# Fitting a helix against RsfS

How does a small helical protein grip a surface where aromatic rings and greasy side chains lie among amides, acids and exposed backbone? It has to cover the nonpolar parts while leaving the polar groups with partners. That was the problem posed to a 65-residue minibinder by ribosomal silencing factor RsfS from Spirochaetota. All structures and binding effects described here were computed, not measured in a laboratory.

Target sequence: MAEKKLTKIEKQEIIKDACELAKLLDSKKGIDLVLLDVEKLTPIADVFLIVSSESFTHSKALEDYSMNLLEEKGYKRMNKANIFPENPWILLDYGPIIIHIFMKEARDYYELHKLWYDAEKIEF

Starting binder: SFSAREILYDYQVAASIIPYAKNLSKEEAKEALKIVNEYLKKYSSPYIRPILEEAKKKLEERLAQ

The two are predicted to dock like this:
Amino acid sequence: MAEKKLTKIEKQEIIKDACELAKLLDSKKGIDLVLLDVEKLTPIADVFLIVSSESFTHSKALEDYSMNLLEEKGYKRMNKANIFPENPWILLDYGPIIIHIFMKEARDYYELHKLWYDAEKIEF
Amino acid sequence: SFSAREILYDYQVAASIIPYAKNLSKEEAKEALKIVNEYLKKYSSPYIRPILEEAKKKLEERLAQ
């Protein structure tokens, strides 16, 4: 069951952590990085981080950076790693923060299937 | 009756197959097609079925090669 109970202060902490992650992945050359406030659009998360990579190896590096930062801050991963060794879409579900890492070649395809057209962008 | 999180995960699996299907071995494509067919039995929503049908189409094209 996906349920969250957030105070205004807890929401601010999640956004701060997501912004810190966004800055980290940008410094690691993540492409077209976007933070979306999805709280009003879905019950499963507060923030989506969407980023593209140059290669499968780059995607794996961005995944590792994301896991390290969020787990150090106390977030726990809710989804299991997918079995595809070279996945064009890596999804990391950390509860209030969900990270989507796309191979850049695949990102345009998945934008045709965008799920959250009306989400507010968060500046970082 | 399916949670939003479960739908997201199944959507992500099906969507990931589409650009990658032609790189799968025939054995891998058969296994992926089983998964997609199970999702087609599971979901009737017009939201997810188009991505499932596209994944199925790409896998069938791969299997015909």

The binder initially engaged through its first helix. Its R5 and Y9 made polar contacts with target D93, while L8, Y11, Q12 and A15 lay across target W89 and L91. Each step mutated the current lead, the best design so far, and was compared with it.

## Step 1: P19→L

P19→L was predicted to be neutral. Near the end of the first helix, proline had touched target Y110, and leucine also reached target P88, A106 and Y109. The wider contact brought no clear gain, so proline stayed.

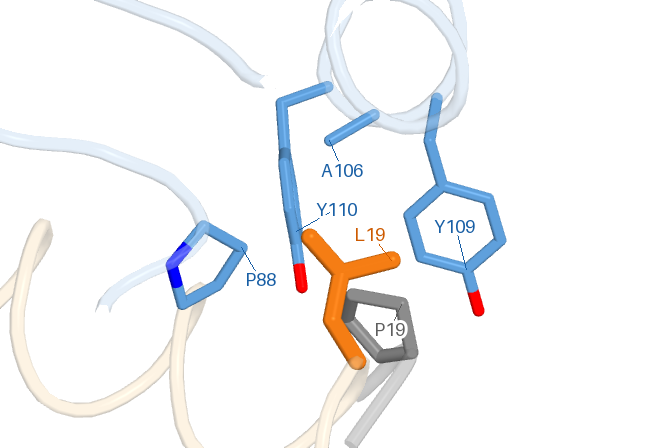
P19→L beside target P88, A106, Y109 and Y110, with the old side chain gray, the new one orange and target residues blue. Dashes in these pictures mark polar contacts in a single prediction; some don't hold up in repeat predictions, and the text doesn't count them.

## Step 2: Q12→M + A15→V

Q12→M + A15→V was predicted to be deleterious and was dropped. Binder Q12 had hydrogen-bonded to target N82 and the W89 backbone, and A15 had rested against target W89 and Y110. The variant could not be placed reliably. Methionine cannot replace those amide bonds, a plausible cause, though neither mutation was isolated.

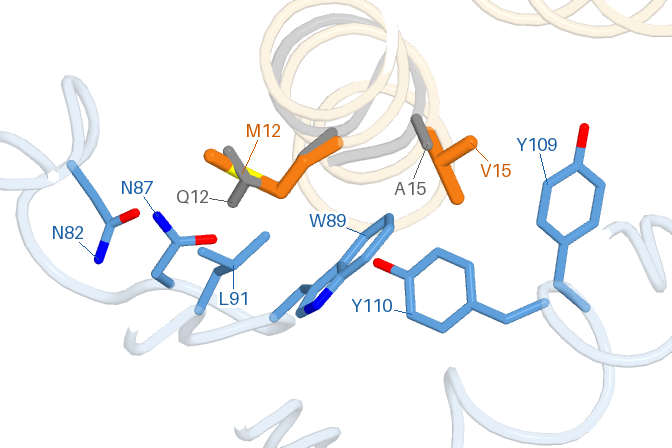
Q12→M + A15→V near target N82, W89, L91 and Y110.

## Step 3: S16→N

The prediction for S16→N was beneficial, making it the current lead. Serine had hydrogen-bonded to target N87 and, through its backbone, Y110. Asparagine kept the N87 bond, exchanged the other for one to the W89 backbone, and nestled against target F84, P88 and W89. Its longer amide probably suited this loop by combining hydrogen bonding with packing.

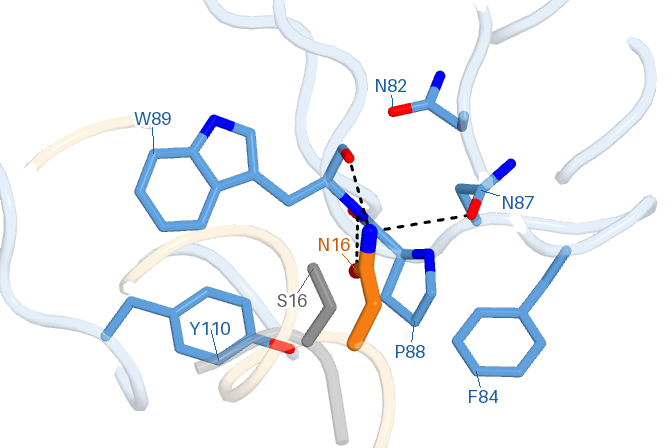
S16→N among target F84, N87, P88 and W89.

## Step 4: A4→R

A4→R came out neutral in the predictions and was not kept. Alanine, early in the first helix, had only grazed target T42, P43 and I44. Arginine leaned on P43 but found no partner for its charge.

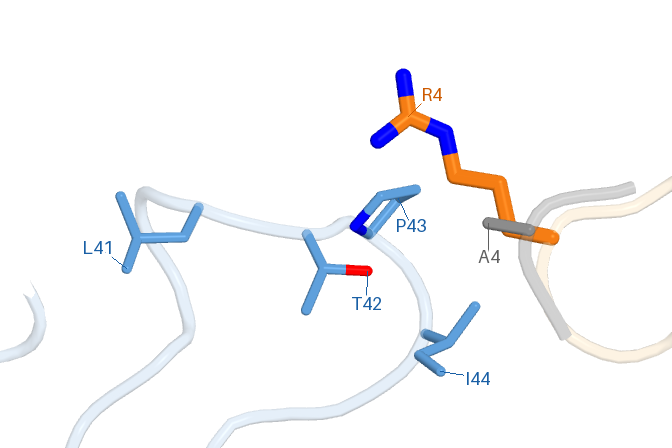
A4→R beside target T42, P43 and I44.

## Step 5: Y9→A + Y11→F + A15→H

Y9→A + Y11→F + A15→H was predicted to be strongly deleterious, and the lead stood. No dependable pose emerged. Alanine removed the ring that had covered target N79 and L91 and the hydroxyl that had bonded to D93. Binder position 11 lost a hydroxyl near target W89, and histidine may have crowded W89 and Y110. Any of these could have contributed.

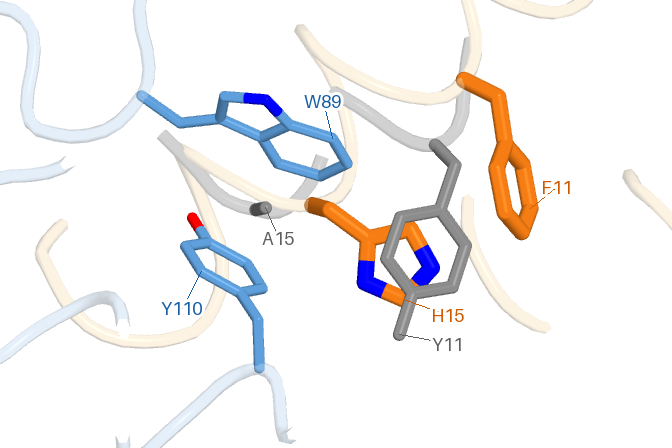
A15→H and Y11→F near target W89 and Y110.

## Step 6: V13→F + A15→V + Y20→I

Together, V13→F + A15→V + Y20→I were predicted to be beneficial, and all were carried forward. Binder position 13 switched from target I83 to F84. I20 settled against target F84 and P88, where tyrosine had merely brushed E86, and V15 preserved alanine's contacts. Better nonpolar cover of F84 may have outweighed the loss of binder Q12's bond to target N82, though no single mutation can be credited. Valine's tolerance here also cast suspicion on methionine in step 2.

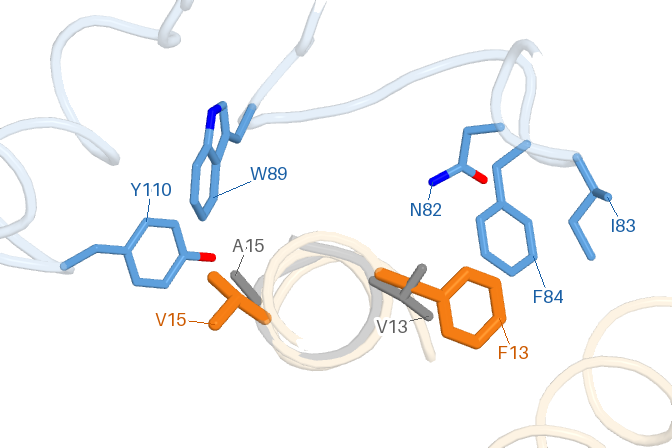
A15→V and V13→F near target I83, F84, W89 and Y110.

## Step 7: N16→R + E31→S + A32→V

A strongly deleterious prediction ruled out N16→R + E31→S + A32→V. Arginine lay against target N82 and F84, giving up asparagine's packing on P88 and W89 and its bond to the W89 backbone. In the second helix, S31 lost touch with target I83, while V32 stayed on F84. Binder L8, Y9 and F13 also shed contacts, suggesting that the long arginine may have shifted the first helix.

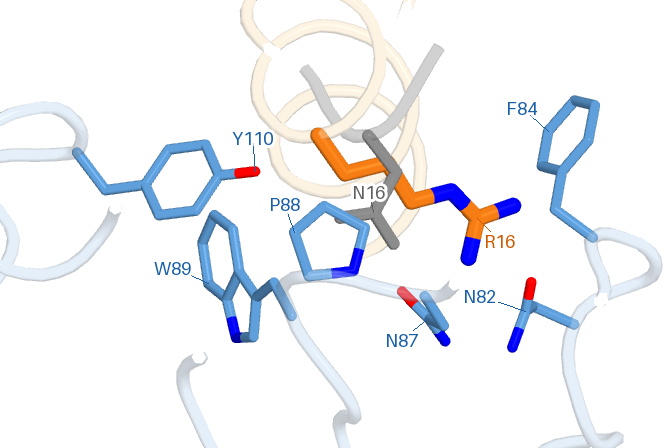
N16→R near target N82, F84, P88 and W89.

## Step 8: A4→I + F13→S + N16→L

A4→I + F13→S + N16→L was predicted to be strongly deleterious and was discarded. The complex was too uncertain to read new contacts. Serine removed the ring facing target F84, and leucine, though similar in size to asparagine, has no side-chain group to bond with the W89 backbone. Both seemed likelier causes than the change at position 4, which had only skimmed target I44.

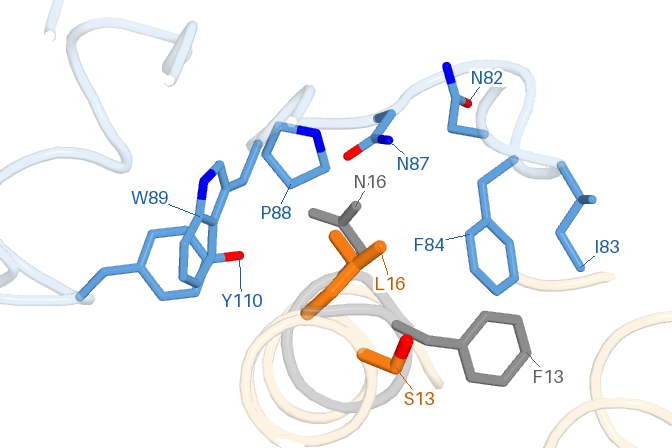
N16→L and F13→S near target F84, P88 and W89.

## Step 9: Q12→N

Q12→N was predicted to be neutral, so glutamine remained. The shorter amide still bonded to the target's W89 backbone and pressed against W89 and L91. Either length apparently did the job.

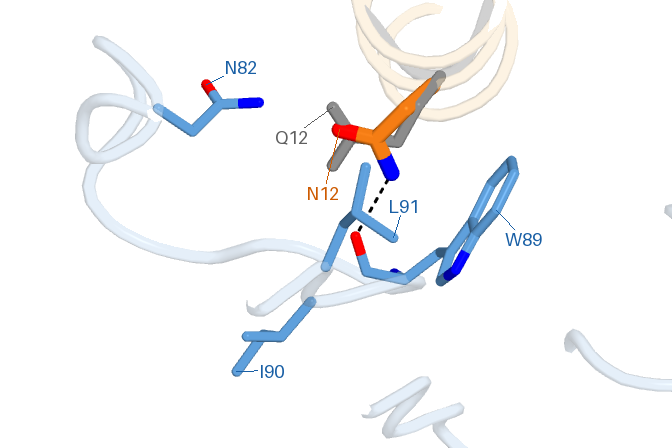
Q12→N beside target W89 and L91.

## Step 10: L8→D + L24→T + E31→Q

For L8→D + L24→T + E31→Q, the predicted effect was strongly deleterious, leaving the lead unchanged. Binder L8 had covered target W89 and L91, loop residue L24 had touched target F84, and E31 had met target I83. No convincing arrangement was found for the variant. Burying aspartate against nonpolar side chains was probably costly, and the smaller threonine may have uncovered F84.

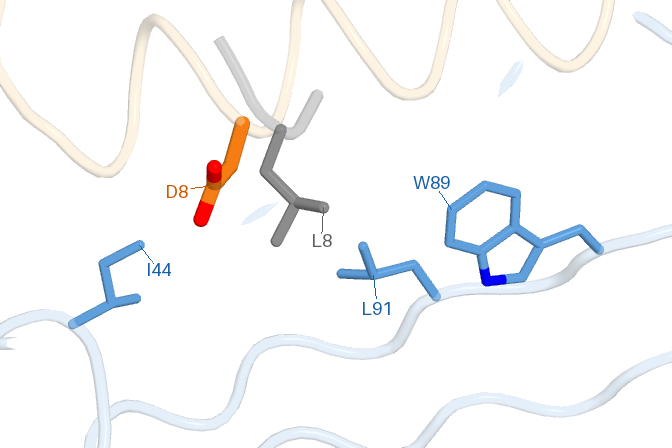
L8→D near target I44, W89 and L91.

## Step 11: I7→M

I7→M had a neutral predicted effect and was left behind. Although this position lay in the first helix, neither side chain made lasting contact with the target.

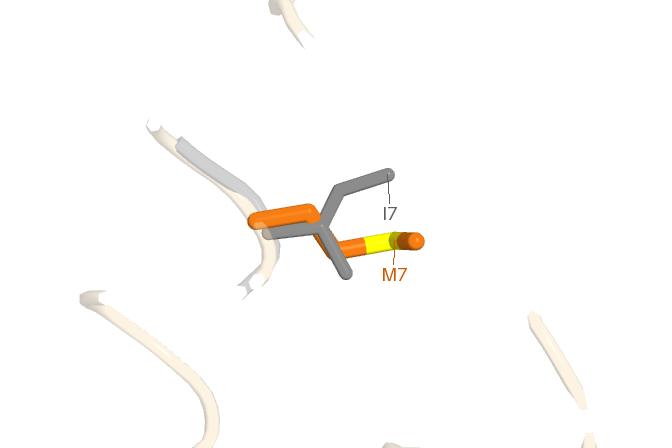
I7→M, with no target residue close enough to be drawn.

## Step 12: Q12→N + P19→L

Q12→N + P19→L was predicted to be beneficial and became the current lead. N12 retained glutamine's contacts. L19 kept proline's contact with target P88 and traded Y110 for E105 and A106. Binder I18 gained target Y109, while V15 left Y110.

Each mutation had been neutral alone, although leucine had been tried only in the starting design. Its reach toward the target helix may have paid off only with N12 or the intervening mutations in place.

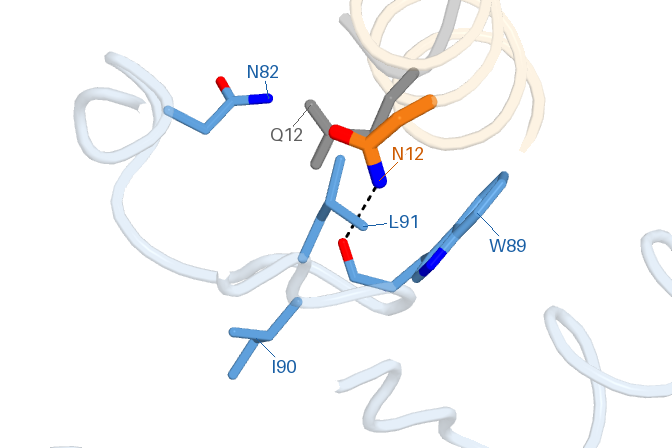
Q12→N beside target N82, W89 and L91.

## Step 13: S45→E + I48→L

Neutral was the prediction for S45→E + I48→L, and neither was adopted. These binder positions, in a loop and the third helix, had no persistent target contact before or after.

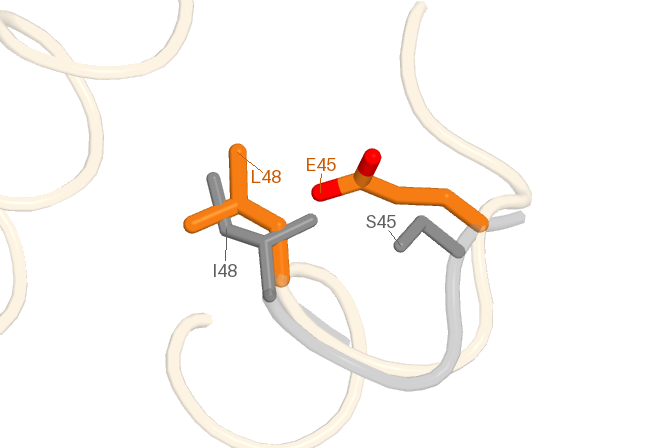
I48→L and S45→E, with no target residue close enough to be drawn.

## Step 14: I17→W + L19→E

I17→W + L19→E was predicted to be strongly deleterious and was set aside. Tryptophan touched target F84 as isoleucine had, but its bulk may have displaced binder L24, which lost that contact. Glutamate kept target P88 and A106 but lost E105, perhaps through repulsion between the acids. Binder I18 also left target Y109, and new contacts from Y11 and N16 did not compensate.

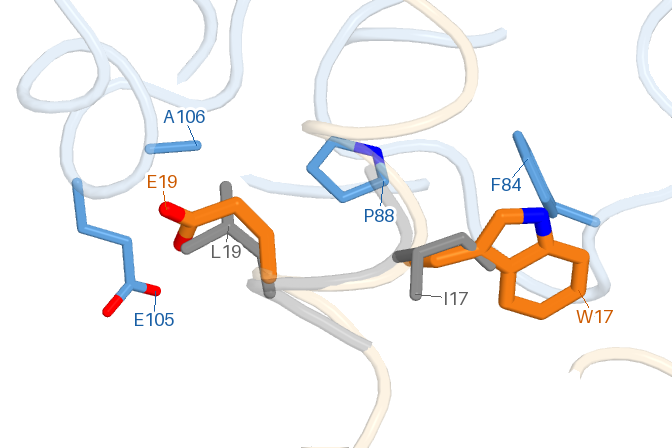
L19→E and I17→W near target F84, P88, E105 and A106.

## Step 15: R5→Q + E31→Y

The predictions rated R5→Q + E31→Y neutral, so the lead stood. Arginine had formed a salt bridge with target D93, bonded to the I44 backbone and packed against I44 and M78. Glutamine offered only a hydrogen bond to D93, while Y31 made firmer contact with target I83. Either the salt bridge was dispensable or tyrosine offset its loss.

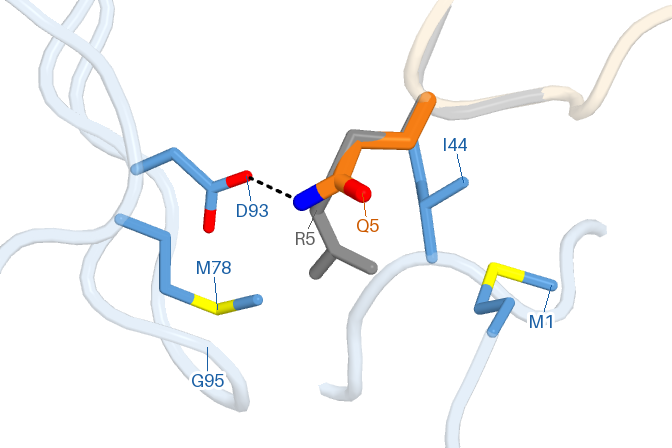
R5→Q near target I44, M78 and D93.

## Step 16: A4→L + D10→A + K30→R

A4→L + D10→A + K30→R was predicted to be neutral and was not retained. Leucine rested on target P43, which alanine had only brushed, and binder F13 picked up target I83, without evident benefit. Binder positions 10 and 30 still lacked stable target contacts.

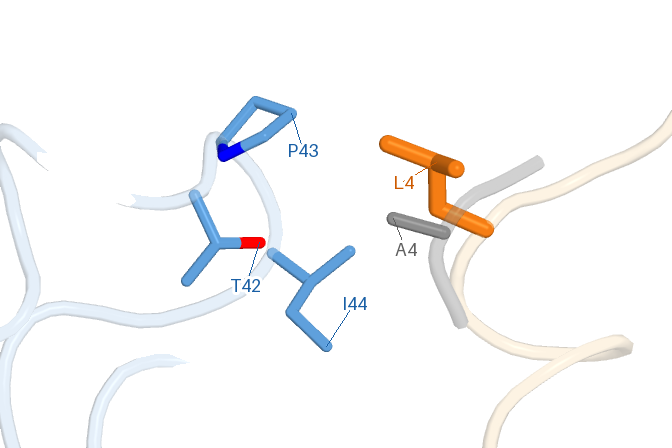
A4→L beside target T42, P43 and I44.

## What this target wants

The best design came from step 12 and carried Q12→N + V13→F + A15→V + S16→N + P19→L + Y20→I. It was predicted to be a large improvement on the start, with a confidently modelled interface.

Final binder: SFSAREILYDYNFAVNIILIAKNLSKEEAKEALKIVNEYLKKYSSPYIRPILEEAKKKLEERLAQ

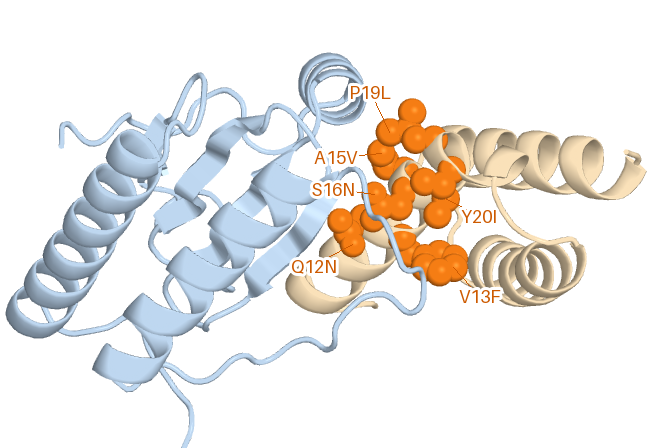
The final complex, with the target pale blue, the binder pale orange and side chains that differ from the start as orange spheres.

The predictions favored amides at binder positions 12 and 16 to hydrogen-bond with the target's W89 backbone: asparagine or glutamine at 12, asparagine at 16. Around them, the preferred design used nonpolar surfaces. Binder L8, Y11 and V15 covered target W89, and F13, I17, I20 and L24 surrounded target F84. Binder L19 lay on target P88 and A106, with I18 against target Y109. Binder Y9 and R5 supplied polar partners for target D93, although arginine appeared replaceable.

The predictions disfavored combinations that put acids at binder positions 8 or 19, removed the amides at 12 or 16, stripped the rings from 9 or 13, or placed histidine at 15 or tryptophan at 17. Because these mutations came in groups, the individual warnings remain inferences. Enlarging position 4 or changing residues outside the interface offered no predicted gain.